# Single-residue replacements in a minibinder against HbO

A histidine projecting from a helix, with a ring able both to pack and to form hydrogen bonds, stands out among the methionines and arginines of this site on the bacterial hemoglobin-like protein HbO.

Target sequence: MTQTPYDYIGEEKLHELVDVFYSHVSVHEELAPLFPADLSETARKQKQFLTQFLGGPMLYTEEHGHPMLRARHMPFVITPQQAENWLSCMKQAMDDVNLSGDIREYILERLTMTAHHMVNHP

Starting sequence of the 93-residue minibinder: SAIERLANYYADLAHYNAQMLLAKLPLSLKILKEIAKIIDDAMDKLEAVVKEVAAGGSEKEAEKKFKKIFEDFKAALQKVIKKNSDIEFKFKN

Here is the predicted structure of the unmutated complex.
């Protein structure tokens, strides 16, 4: 039986990772202004998104429809530096929750693909 | 512009298909990097078509190019599926 990334990391650690990630985003000088002051709904959506994209239940699509990420973010300027800042917060969160090894590298590469997909400005 | 919106639609569609496929393929950095290159190539081609229209190119021809780029993208992903698994994967179109 092929184990999905979601099965490997588990729901509890995935949720912790997302919560810790947004704790870093909330104090990041360049990222925090791009997000709502209250990040609770943002974190909830990200948990749904990552659950689905790591092979778990289709929670994001069931509530929000297909993830049309560029279309939903077209009014916002997203630069390569902002993508790297976002990934830096994620790396710190992975450190904080002791996510390491091959599964960390895999998940981080998946997220790097998504972050680069979002860039719409030099 | 309408062409930029259409390019973004195909970009989102490509990204979605690739991510859903990765969730069903074996956990392999080699496979992941191969698919990442397929996505990057598709995105570069979509951007190039948008630039052609901005430089005076035909929007009608651009729409045909977007569809071909997406069909080629799906064909490239199908080769990765065939090489690495027995799964049936239903592309979102």

Every structure and every effect on binding described here comes from a computational prediction of the interface, not from measurement. Each candidate makes one replacement in the parent sequence, the best design up to that point, and a replacement is carried forward only if the candidate ranks higher.

1. Q19Y ranks lower than the parent sequence. On binder helix 1, Q19 rests against target F53 and hydrogen-bonds to target R110 through both side chain and backbone. The tyrosine candidate cannot be placed reliably, so its contacts are unknown. A rigid ring may be too bulky for a space that suits a slender, flexible amide.

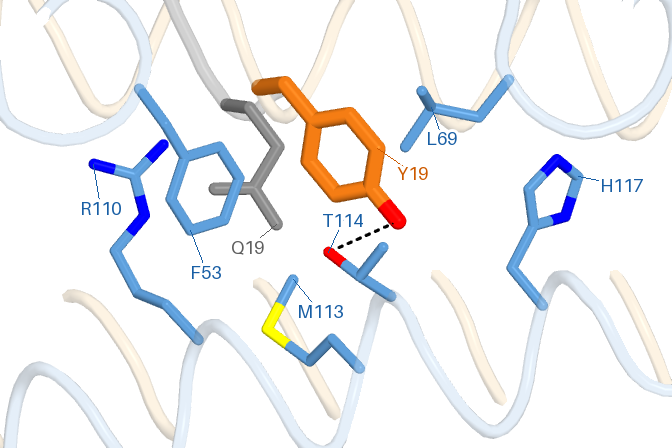
Q19Y is shown with the old side chain in gray, the new one in orange, and target residues including F53, R110 and T114 in blue. Only one of the repeated predictions is pictured each time, with dashes for its possible hydrogen bonds; a bond that most other predictions lack is treated as absent in the text.

2. M20I leaves predicted affinity about the same. M20, also on helix 1, lies against target Q52, F53 and M58, whereas the shorter, branched isoleucine makes no lasting contact. The methionine's packing therefore seems to contribute little, though it stays in the parent sequence.

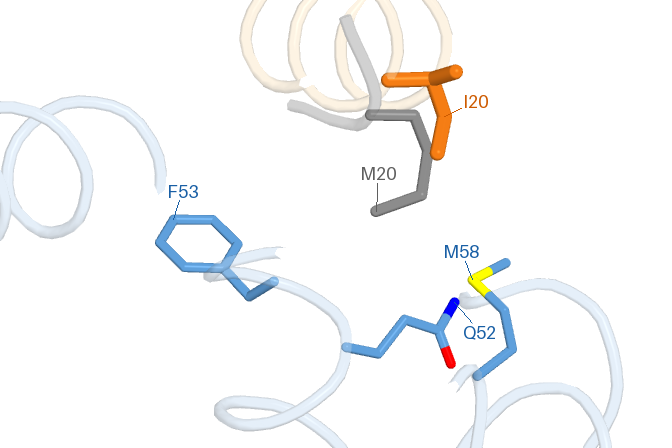
M20I is shown beside target Q52, F53 and M58.

3. With D12E, predicted affinity falls. From helix 1, D12 nestles against target M68, L69 and R70, and hydrogen-bonds to the backbone of L69, R70 and A71 as well as to H117. Glutamate keeps the charge but yields no dependable binding geometry. Its extra methylene probably pushes the carboxylate out of line with those partners.

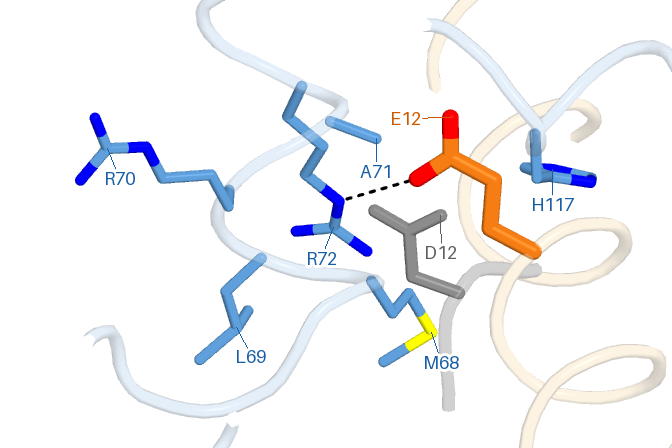
D12E is shown with the target's M68 to R72 segment and H117.

4. D12V ranks far lower. Valine has no side-chain oxygen to take over the aspartate's hydrogen bonds, and the complex has no trustworthy predicted arrangement. Backbone NH groups at the start of a helix, as around target L69 to A71, generally need an acceptor, so a hydrocarbon is likely a poor partner.

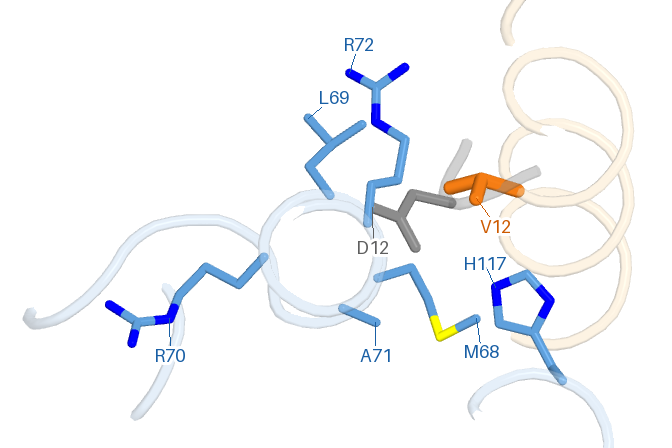
D12V appears next to target M68, L69, R70, A71 and H117.

5. Predicted affinity rises sharply with I39Y. On binder helix 2, isoleucine only grazes target M113, while tyrosine packs against M113 and H117 and hydrogen-bonds to H117. Binder L22, L32 and A36 lose their packing with M113, but the ring's reach and polar hydroxyl appear to more than compensate. Y39 enters the parent sequence.

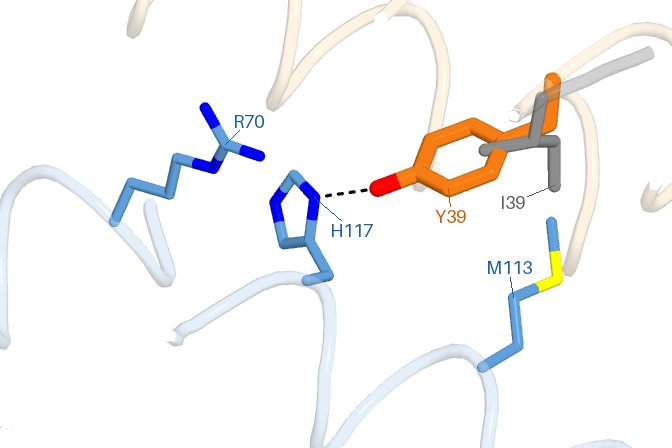
I39Y is shown with target R70, M113 and H117.

6. The Y16R candidate ranks lower. Y16 on helix 1 lies against target F53, H66 and P67, whereas arginine merely brushes M68. Binder L27 gains contact with target Y8, but binder R5 leaves target M74, and the hydrogen bonds from binder N8 to target R70 and from binder Q19 to the target R110 backbone disappear. The flat ring may help seat the whole helix.

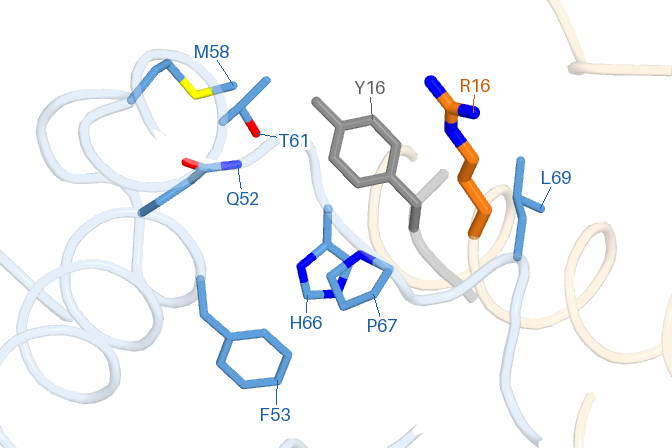
Y16R is shown among target residues including F53, H66 and P67.

7. D12A brings a steep fall in predicted affinity. Alanine makes only glancing contact with target M68, R70 and H117, and none of the aspartate's hydrogen bonds. Binder R5 and N8 also disengage from target M74 and R70. New contacts from binder L13, Y16 and L27 to target M68, H66 and I103, respectively, do not make up the loss. Since alanine is too small to crowd the site, the missing carboxylate is the likely cause.

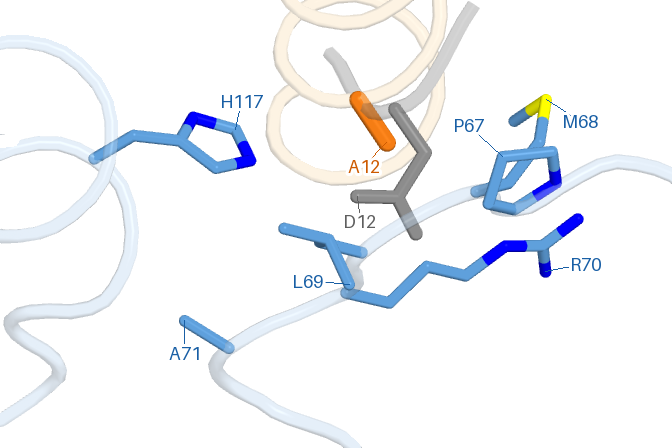
D12A is shown against the target's P67 to A71 segment and H117.

8. A23E ranks below the parent sequence. A23 on helix 1 lightly touches target T4, F53, L54, G55 and R110, while glutamate only skims Q52. Binder R5 and Y16 lose their packing with target M74 and F53, and binder N8 loses its hydrogen bond to target R70. Glutamate does not pair with target R110, which suggests that the long, charged side chain fits poorly and shifts the binder.

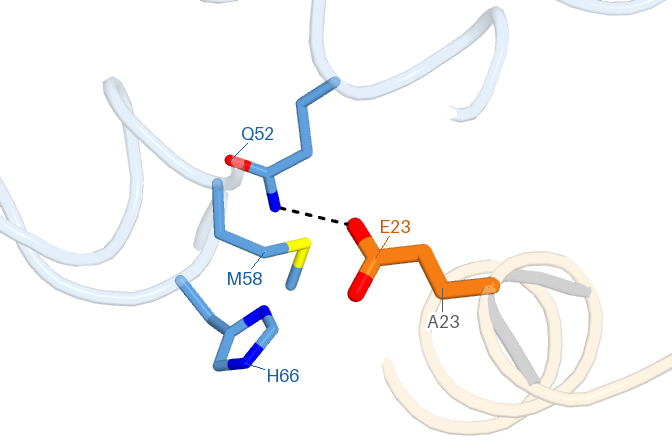
A23E is shown near target Q52, M58 and H66, with the old binder laid onto the new pose.

9. With L29P, predicted affinity rises. Leucine packs against target E109, whereas proline has no persistent target contact. Binder Y16 also loses target F53, and the backbone of binder L22 loses its hydrogen bond to target Y106. The contacts do not explain the gain, although proline may favorably stiffen the beginning of helix 2. P29 joins Y39 in the parent sequence.

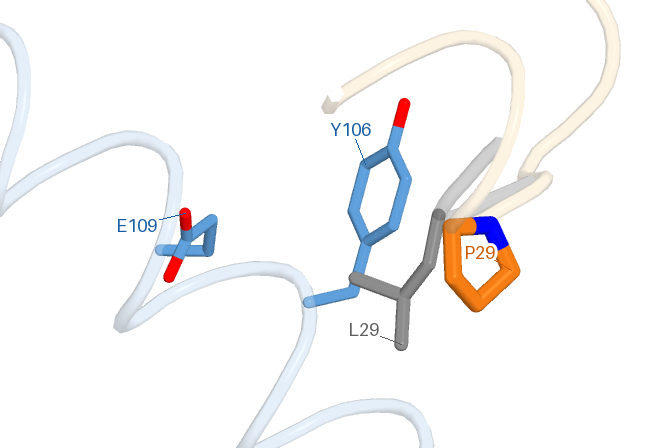
L29P is shown beside target Y106 and E109.

10. D12V, now in the parent sequence carrying P29 and Y39, again ranks far lower. The aspartate's hydrogen bonds to the target backbone and H117 are unavailable to valine, and no reliable placement emerges. The changes in helix 2 apparently cannot substitute for this polar anchor.

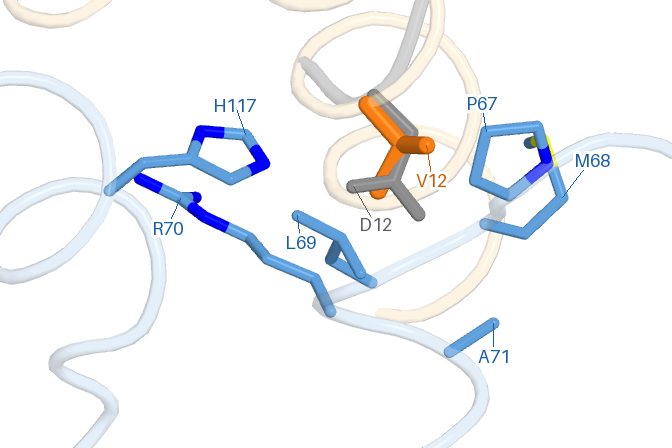
The D12V candidate is laid onto the earlier design's pose, beside target P67 to A71 and H117.

11. K79S ranks about level with the parent sequence. Neither lysine nor serine at this helix 3 position keeps contact with the target, which probably explains why losing length and charge matters so little. K79 is retained.

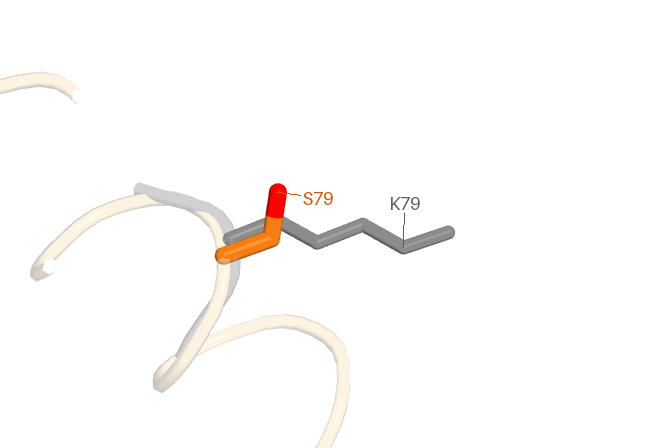
K79S is shown with no target residue close enough to draw.

12. Predicted affinity falls with Y39L. Leucine only just reaches target M113, giving up the tyrosine's packing and its hydrogen bond to H117. Binder L22 and A36 regain contact with target M113 without offsetting the loss. Like the original isoleucine, leucine suggests that an aliphatic side chain is insufficient here, though neither comparison separates the value of the ring from that of the hydroxyl.

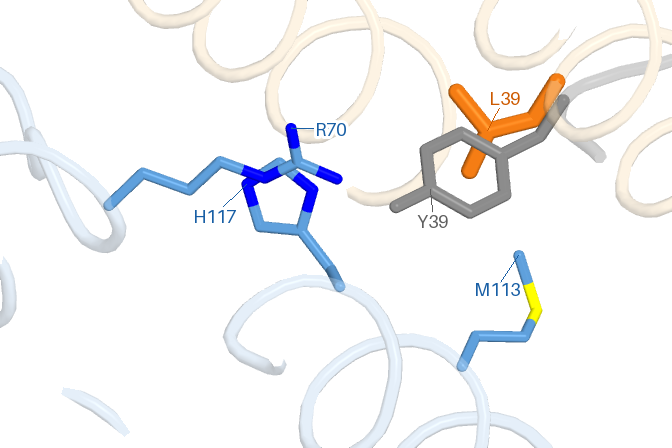
Y39L appears with target R70, M113 and H117.

13. H15N ranks far lower. H15 on helix 1 packs against target T114 and H117 and hydrogen-bonds to T114, while asparagine keeps only the packing with H117. The amide can form hydrogen bonds in principle, but it is probably too short to reach T114 and offers less surface than the ring.

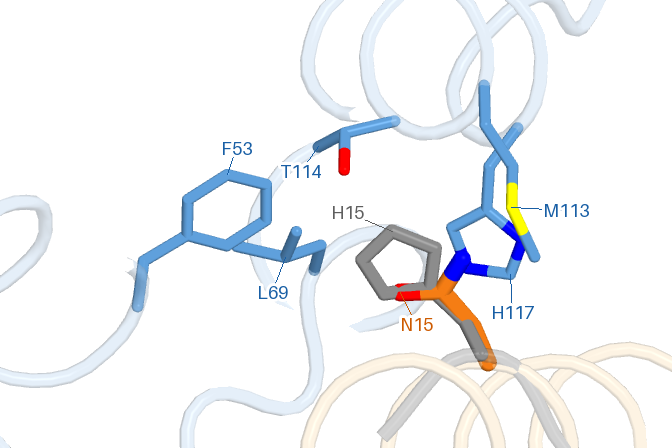
H15N is shown with target residues including M113, T114 and H117.

14. With D12F, predicted affinity falls sharply. The candidate has no credible bound arrangement to compare with the aspartate's close fit against target M68 to A71. Phenylalanine offers ample packing surface, but it cannot reproduce the hydrogen bonds and is probably too large for the space.

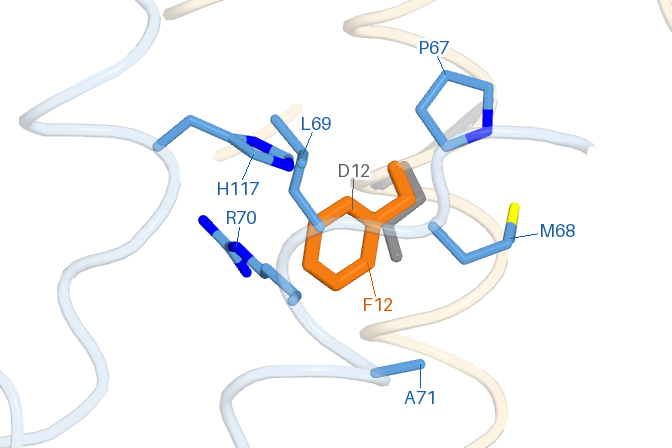
The D12F candidate is laid onto the earlier design's pose, next to target P67 to A71 and H117.

15. A23N ranks higher. Where alanine makes only faint contacts, asparagine packs against target L54 and G55 and hydrogen-bonds to the F53 backbone and to R110. Binder Q19 loses a hydrogen bond to target T114. Shorter than glutamate and able to donate as well as accept hydrogen bonds, the amide seems well suited to bridging a backbone carbonyl and an arginine. N23 is carried forward.

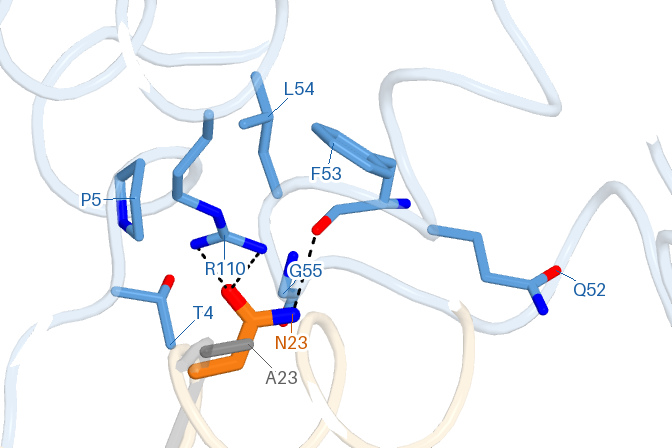
A23N is shown among target residues including F53, L54, G55 and R110.

16. Predicted affinity is essentially unchanged by R5E. Near the start of helix 1, arginine lies against target M74, which glutamate scarcely reaches. Tolerance of a charge reversal suggests that this edge contact matters little, and R5 remains.

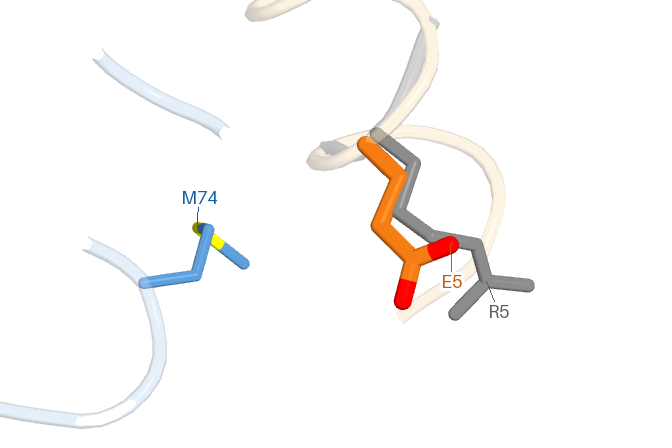
R5E is shown beside target M74.

The best design overall combines A23N, L29P and I39Y. It ranks far higher than the starting sequence, and its interface is predicted with confidence.

Final sequence: SAIERLANYYADLAHYNAQMLLNKLPLSPKILKEIAKIYDDAMDKLEAVVKEVAAGGSEKEAEKKFKKIFEDFKAALQKVIKKNSDIEFKFKN

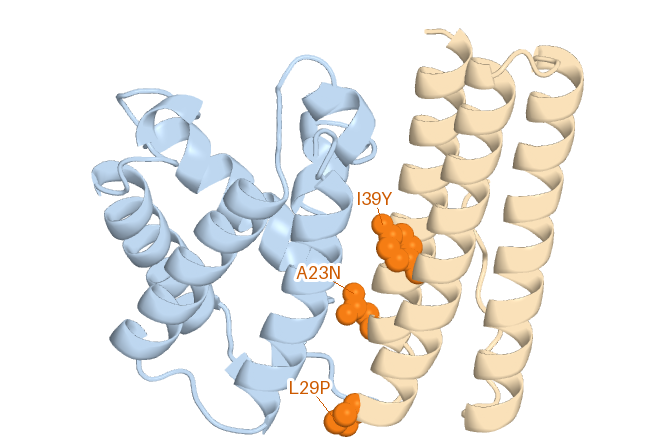
The whole final complex is shown with the target in pale blue, the binder in pale orange, and the side chains that differ from the start as orange spheres.

Against HbO, the predictions favor a helix that presents polar side chains of closely matched length. Binder position 12 calls for aspartate, whose carboxylate meets the target backbone at L69 to A71 along with H117. Histidine is preferred at position 15, against target T114 and H117, and asparagine at position 23, between target F53 and R110. From helix 2, tyrosine at position 39 covers target M113 and also engages H117. Supporting these, the predictions favor tyrosine at 16, glutamine at 19 and proline at 29, the last for reasons the contacts do not reveal.

The largest predicted losses come from nonpolar residues at binder position 12 and asparagine at 15. Glutamate at 12 or 23, arginine at 16, tyrosine at 19 and aliphatic side chains at 39 are also disfavored. Positions 5, 20 and 79 each tolerate the one replacement examined, so the predictions leave the most room for variation there.